Biochemist: The target is a methylated-DNA--protein-cysteine methyltransferase-related protein from Pseudomonas.

Target sequence: MNCDPSPTQTPADIRREALYSTLMQVPAGSVVTYGQLAGLAGLGRAARWVGRTLSQLPEGSRLPWHRVVAAGGRISLPAGSPSGDEQRARLRDEGLSIVNNRVDIQRHGWRPIEHYG

Starting nanobody sequence: QVQLVESGGGLVQAGGSLRLSCAASGRTSIIKYIGWFRRAPGKEREFVATIRWSDDSTFYTDSVKGRFTISRDHAKNTVSLQMNSLRPEDTAVYYCAAHKGFPATLRDEDWNYWGQGTRVTVSA

A model of the two together, with the target as the first chain:
């Protein structure tokens, strides 16, 4: 890395990088909640900030934003909306069923380290 | 930056129609979605409809499906909301909003640019 971001890096930049690096680890076929992701990324109780941050991705982003769901496995992007349909399609392609607007988070919830949950 | 200017609000009787327009100017190439939100008296601002800039696909909140139509004039960089069969509960200030990123959510706090709003009053 030839770039030195240290003098210009803000607290928000640091939080975004923590979020992104954590989200990149969620494998295909697994999901996390907004709150769980915040906790795993070291951001504390920041579920709303996570949701907002993941809504601002550039076109073509490799981040698996589709693997992030609300509490109980609920998909907050509505069916029929462009992004909501994309999320559901990508989750189904990865082997998850969506029943009553929920994925089975007990079956598909990501557990990277046992004491994290 | 993106500027959004709404027009077309007013007073209308129940069962009537209004057409709102939203003119987008500035760095419009960054826009990925244009949408409409509304704030009724004493309520929080809520999503109404959106159109995706890349393919004109649309999405509507349930309470307006079949009555409201969002459309885009590619030549004029404008988005319109045709509101038919209006009801007193449609009374609100209507806001045009733009979203520059993906995925677009229905939460107003996630949308990046906002017009000043146009008042629609539907009398019984």
């Amino acid at each position: 890395m030839n770039c030195d971001p240290s003098p210009t890096q803000t607290p928000a930049d640091i939080r975004r990088e923590a979020l992104y690096s954590t989200l990149m680890q969620v494998p295909a076929g697994s999901v996390v909640t907004y709150g769980q992701l915040a906790g795993l990324a070291g951001l504390g109780r920041a579920a709303r900030w996570v949701g907002r941050t993941l809504s601002q991705l550039p076109e073509g982003s490799r981040l698996p934003w589709h693997r992030v769901v609300a509490a109980g496995g609920r998909i907050s992007l509505p069916a029929g909306s462009p992004s909501g349909d994309e999320q559901r399609a990508r989750l189904r392609d990865e082997g998850l069923s969506i029943v009553n607007n929920r994925v089975d988070i007990q079956r598909h919830g990501w557990r990277p380290i046992e004491h994290y949950g | 930056q993106v500027q959004l200017v709404e027009s077309g609000g007013g007073l209308v009787q129940a069962g009537g129609s209004l057409r709102l327009s939203c003119a987008a100017s500035g760095r419009t190439s960054i826009i990925k979605y244009i949408g409409w939100f509304r704030r009724a008296p004493g309520k929080e601002r809520e999503f109404v409809a959106t159109i995706r800039w890349s393919d004109d696909s649309t999405f509507y909140t349930d309470s307006v499906k079949g009555r409201f139509t969002i459309s885009r004039d590619h030549a004029k960089n404008t988005v319109s909301l045709q509101m038919n069969s209006l009801r007193p509960e449609d009374t609100a200030v209507y806001y045009c909003a733009a979203h520059k990123g993906f995925p677009a959510t229905l939460r107003d706090e996630d949308w990046n640019y906002w017009g000043q709003g146009t008042r629609v009053t539907v009398s019984a």

Structural biologist: All structures here are modelled, and the effects on binding are predicted from those models rather than measured.

Biochemist: Tell me whether S57T leaves the nanobody binding better or worse than the starting design.

Structural biologist: Far worse, by prediction. Binder S57, in CDR2, only grazes target P82, yet with threonine the complex cannot be modelled reliably. So slight a contact does not explain the loss.

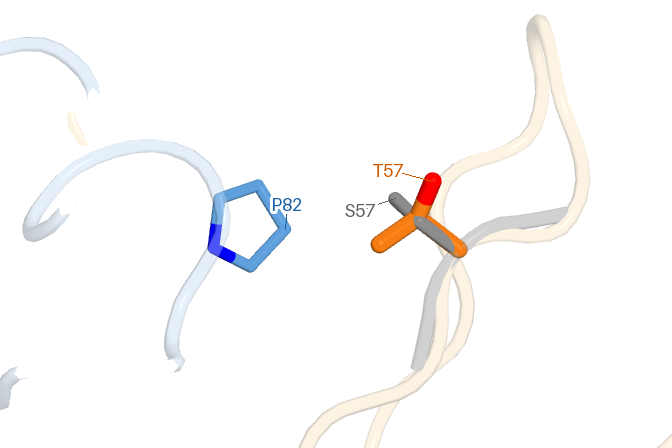
S57T near target P82, with the variant overlaid on the earlier design's pose, the old side chain gray, the new one orange and the target blue. These views use one predicted model apiece and draw its polar contacts as dashes; the text goes by what most predictions agree on, which may be fewer bonds.

Biochemist: Does N112T make it a weaker binder?

Structural biologist: Yes, it is predicted to be much weaker. Binder N112, in CDR3, hydrogen-bonds to target Q56, while the variant has no dependable placement. Threonine's shorter polar reach may not support that bond.

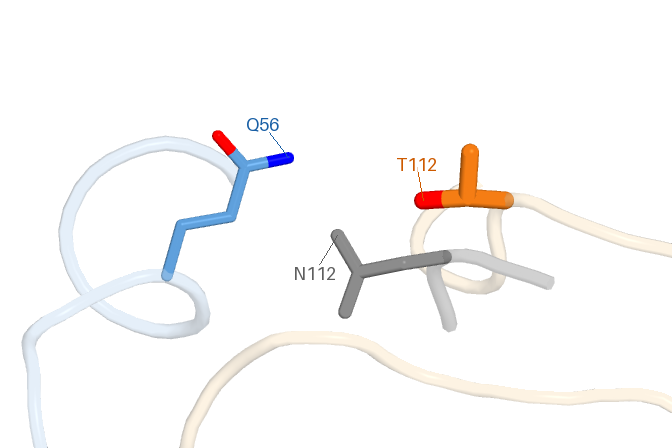
N112T beside target Q56.

Biochemist: Estimate whether F59A improves, impairs or maintains binding.

Structural biologist: I expect it to impair binding severely. Binder F59, in CDR2, lies against the target loop at P78, G80 and S81. Alanine gives no convincing complex, probably because a methyl group cannot cover the surface that the ring does.

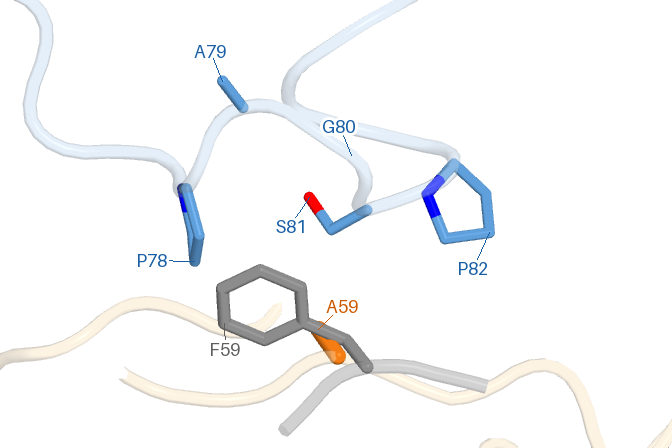
F59A with the target stretch from P78 to P82.

Biochemist: Is binding better or worse with R52Q in the nanobody?

Structural biologist: Much worse, as computed. Binder R52, in CDR2, rests against target P82, and with glutamine the binding arrangement becomes uncertain. Arginine's length, its charge or both may matter.

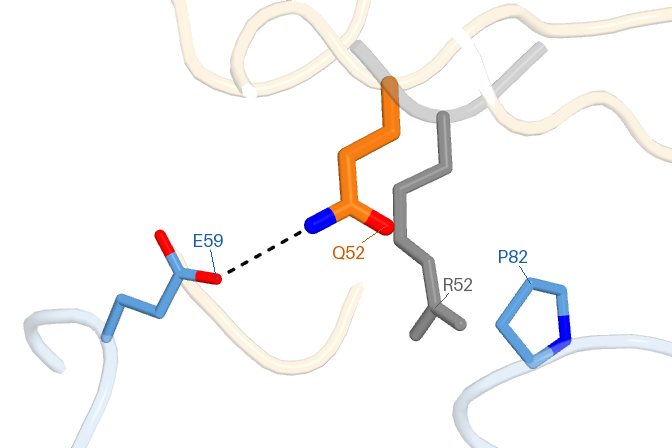
Binder R52Q with target E59 and P82.

Biochemist: Does P103I weaken binding?

Structural biologist: No, predicted binding is stronger. In CDR3, binder P103 contacts target W65 and L77. Isoleucine keeps both and adds target S55 and L57, suggesting that it fills this largely nonpolar patch more fully. This variant becomes the working design.

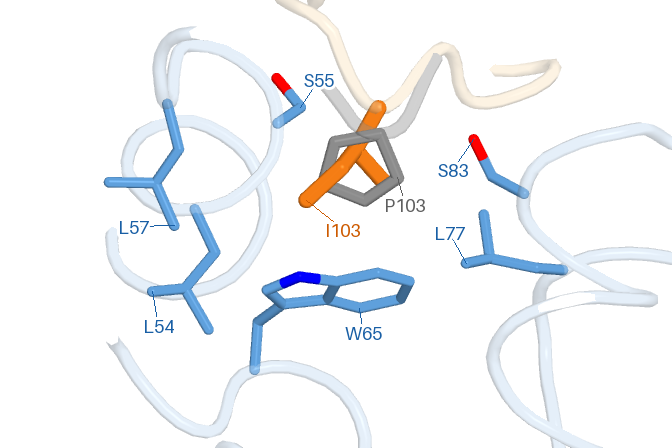
P103I among target S55, L57, W65 and L77.

Biochemist: Would R52K improve, impair or maintain the working design's binding?

Structural biologist: It is expected to impair it. Lysine preserves the positive charge and still meets target P82, so the contacts leave the decline unexplained. Arginine's flat guanidinium group may simply sit better against a proline ring.

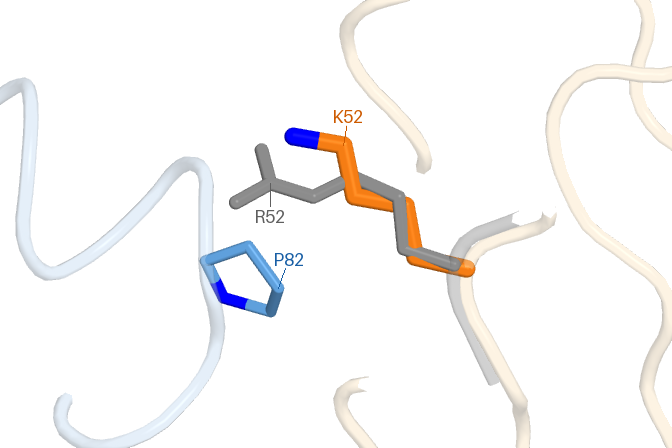
Binder R52K beside target P82.

Biochemist: Tell me whether L106I binds better or worse than the working design.

Structural biologist: Far worse, in the model. Either side chain at this CDR3 position touches target P78, but other contacts shift. Binder Y33 loses its hydrogen bond to target S83, and binder I103 and T105 leave target L57 and L77, respectively. Binder H99 and D110 gain contacts with target S55, and binder A104 with target S83, apparently without compensating.

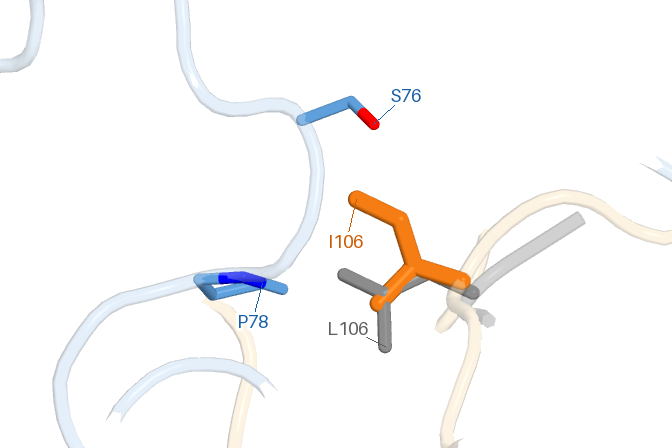
L106I with target S76 and P78.

Biochemist: Does K100N make the nanobody a weaker binder?

Structural biologist: Yes, the prediction is weaker. At this CDR3 position, lysine and asparagine both just brush target Q56. Binder H99 gains a hydrogen bond to the backbone of target S55, while binder I103 loses target L57, so the cost may be indirect.

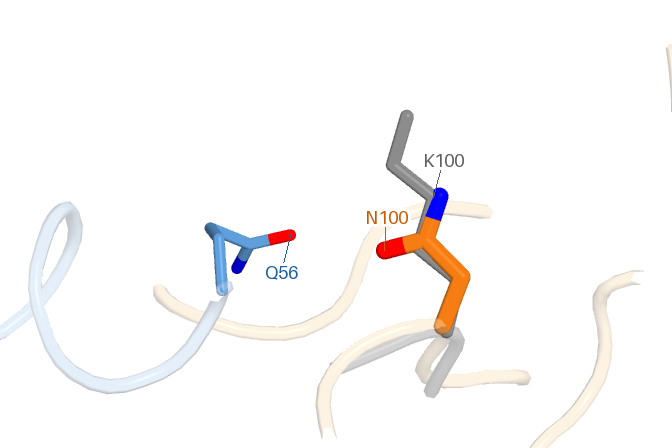
K100N near target Q56.

Biochemist: Estimate what G101I does to binding.

Structural biologist: It is predicted to impair it greatly. Binder G101, in CDR3, skims target S55, Q56 and L57, and isoleucine leaves no trustworthy docking. There may be little room for a side chain here.

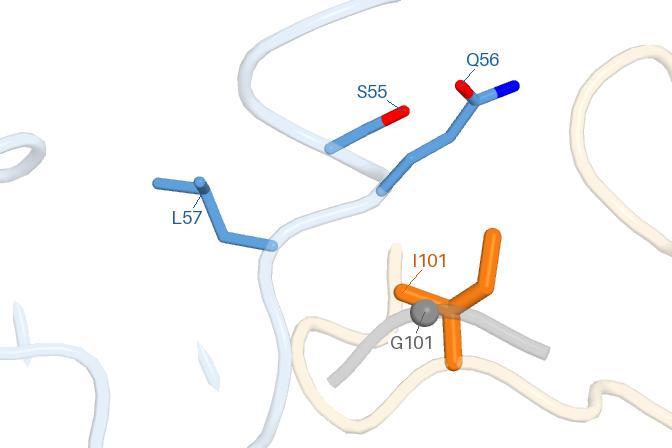
G101I alongside target S55, Q56 and L57.

Biochemist: And is G101R better or worse than the working design?

Structural biologist: Far worse, as modelled. Glycine's light contact with target S55 through L57 again gives way to an uncertain complex. A flexible, charged side chain fares like a nonpolar one, which suggests a problem of bulk or backbone shape.

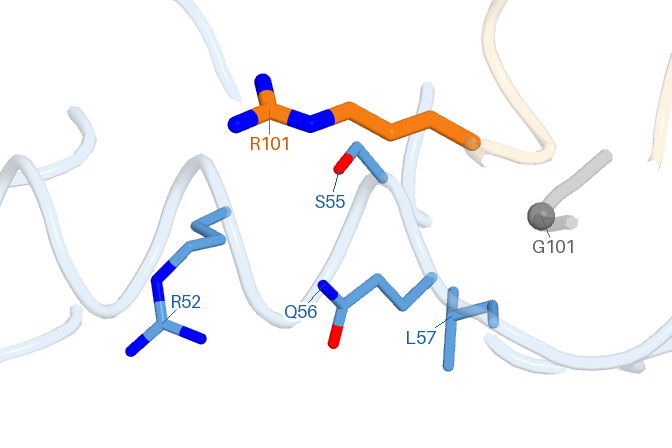
G101R with target R52, S55, Q56 and L57.

Biochemist: Does S54K weaken binding?

Structural biologist: No, it strengthens predicted binding. Binder S54, in CDR2, has no consistent partner, whereas lysine lies against target E59 and forms a salt bridge with it. Length and positive charge plausibly bring that acidic side chain within reach. The backbone of binder F102 also gains a hydrogen bond to target S83. S54K joins P103I in the working design.

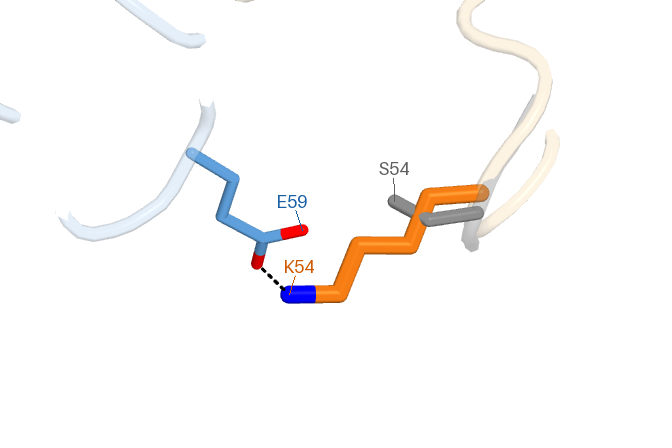
S54K beside target E59.

Biochemist: With K54 in the binder, does L106I improve, impair or maintain binding?

Structural biologist: It is again expected to impair it sharply. The contact with target P78 survives, but binder I103 and T105 lose target L57 and L77 as before. The backbone hydrogen bond to target S83 also moves from binder F102 to A104.

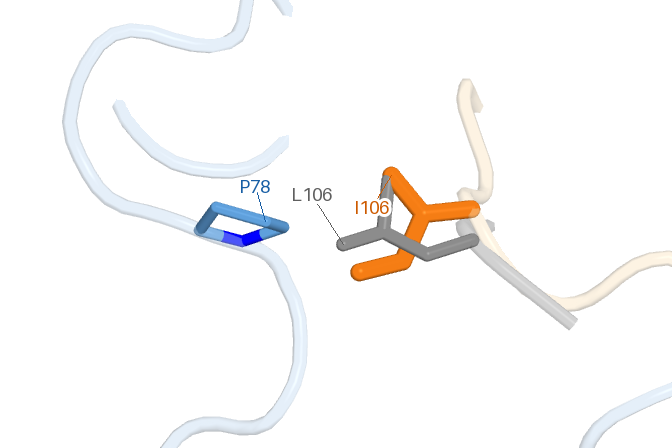
L106I next to target P78.

Biochemist: Tell me whether G101L leaves binding better or worse.

Structural biologist: Much worse, by prediction. Where glycine passes close to target S55, Q56 and L57, leucine yields no credible bound arrangement. It branches farther from the backbone than isoleucine, so branch position alone is unlikely to be the trouble.

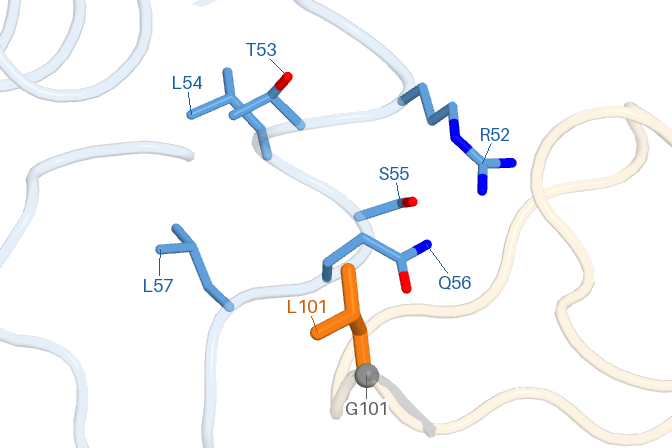
G101L overlaid on the earlier design's pose, with target R52 through L57.

Biochemist: Does L106V make a weaker binder?

Structural biologist: Yes, far weaker in the model. Valine still touches target P78, but the surrounding contacts change just as they do with isoleucine. Both branch at the beta carbon, unlike leucine, which may push CDR3 into a less suitable shape.

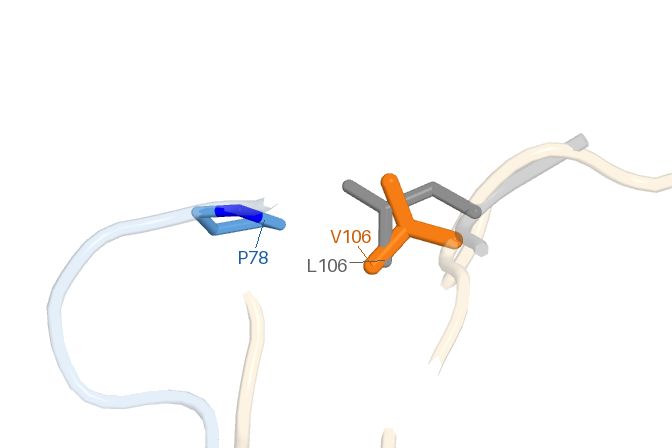
L106V next to target P78.

Biochemist: Estimate whether F59L improves, impairs or maintains binding.

Structural biologist: I expect a large impairment. Phenylalanine spans target P78, G80 and S81, while the leucine variant cannot be placed with confidence. Taken with alanine, this suggests that being nonpolar is not enough and that the broad, flat ring matters.

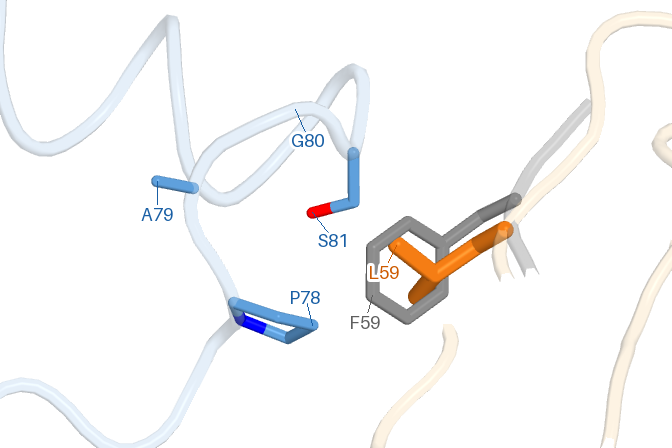
F59L with target P78, A79, G80 and S81.

Biochemist: Is R107S better or worse than the working design?

Structural biologist: Neither; predicted binding looks about equal. Binder R107, in CDR3, leans on target R48 and hydrogen-bonds to its backbone, but also brings two positive charges together. Serine makes no lasting contact, so lost attraction and relieved repulsion may cancel. The working design keeps arginine.

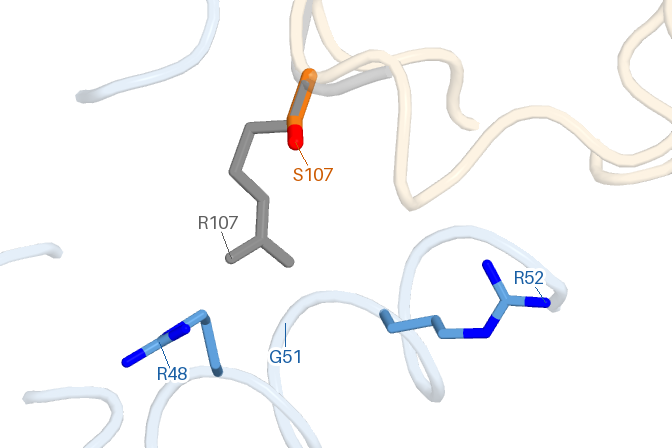
R107S near target R48, G51 and R52.

Biochemist: Does A104F weaken binding?

Structural biologist: No, computed binding is stronger. Binder A104, in CDR3, hardly reaches target L77 and S83. Phenylalanine settles against target P78 and S81, and its backbone hydrogen-bonds to target S83 in place of binder F102. Binder T105 gains target S55, although binder I103 gives up target L57 and L77. The ring's added coverage probably outweighs those losses, and A104F enters the working design.

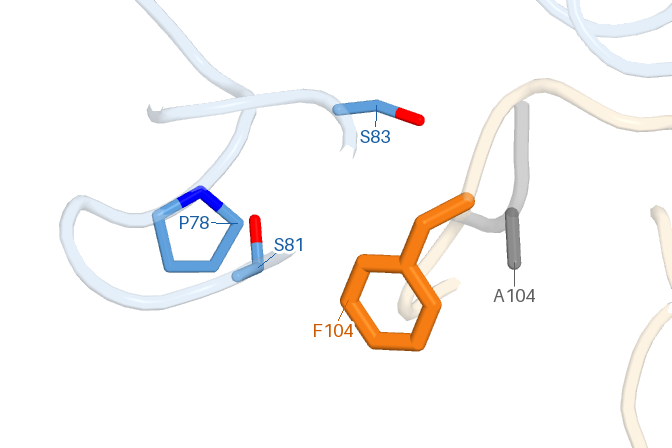
A104F with target P78, S81 and S83.

Biochemist: Would I103P, restoring the starting residue, improve, impair or maintain binding?

Structural biologist: It is predicted to impair it. Isoleucine now contacts target S55 and W65, whereas proline contacts target S55 and L57. Binder F102 loses target P58 and binder F104 loses target P78, despite new contacts with target P82 and S55. In both backgrounds only isoleucine reaches target S55 and W65 together, which may be its advantage, and it stays.

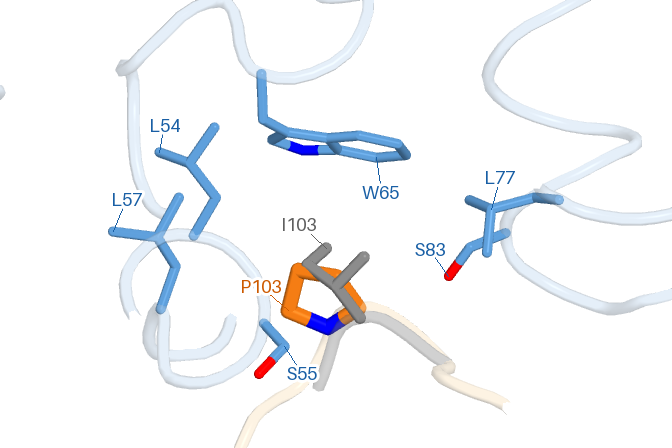
I103P among target S55, L57, W65 and L77.

Biochemist: Which design is best overall?

Structural biologist: The S54K/P103I/A104F variant, which has a confidently modelled interface and is predicted to bind far better than the start.

Its sequence: QVQLVESGGGLVQAGGSLRLSCAASGRTSIIKYIGWFRRAPGKEREFVATIRWKDDSTFYTDSVKGRFTISRDHAKNTVSLQMNSLRPEDTAVYYCAAHKGFIFTLRDEDWNYWGQGTRVTVSA

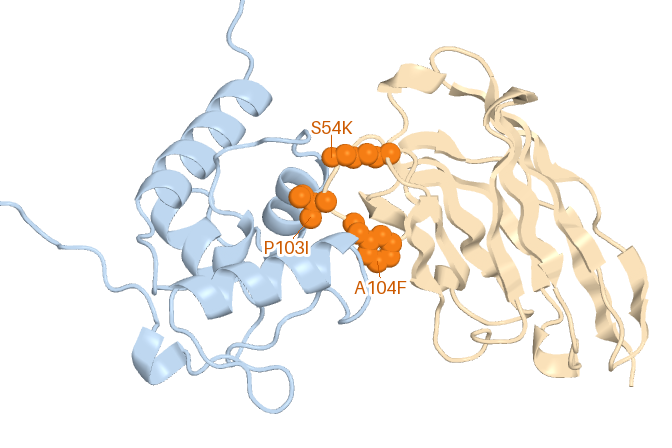
The whole final complex, with the target pale blue, the binder pale orange and the S54K/P103I/A104F side chains as orange spheres.

Biochemist: What does this target want from a binder?

Structural biologist: The predictions favor broad coverage of the target stretch from P78 to S83, using aromatic rings at binder positions 59 and 104, leucine at 106 and arginine at 52. They also favor nonpolar isoleucine at binder 103, against target S55 and W65, and a long, positive side chain at binder 54, opposite target E59. Binder N112 supplies a hydrogen bond to target Q56. The modelled interface also includes a salt bridge from binder E109 to target R48 and a backbone hydrogen bond from binder F102 to target L57, though no replacement tests either.

In the binder, the predictions argue against bulk at G101, beta-branching at 106, removing the ring at 59 and proline at 103. Serine at 107 is tolerated, but S57 and K100 are best kept despite their faint contacts, and even replacements as mild as S57T, N112T and R52K are expected to weaken binding.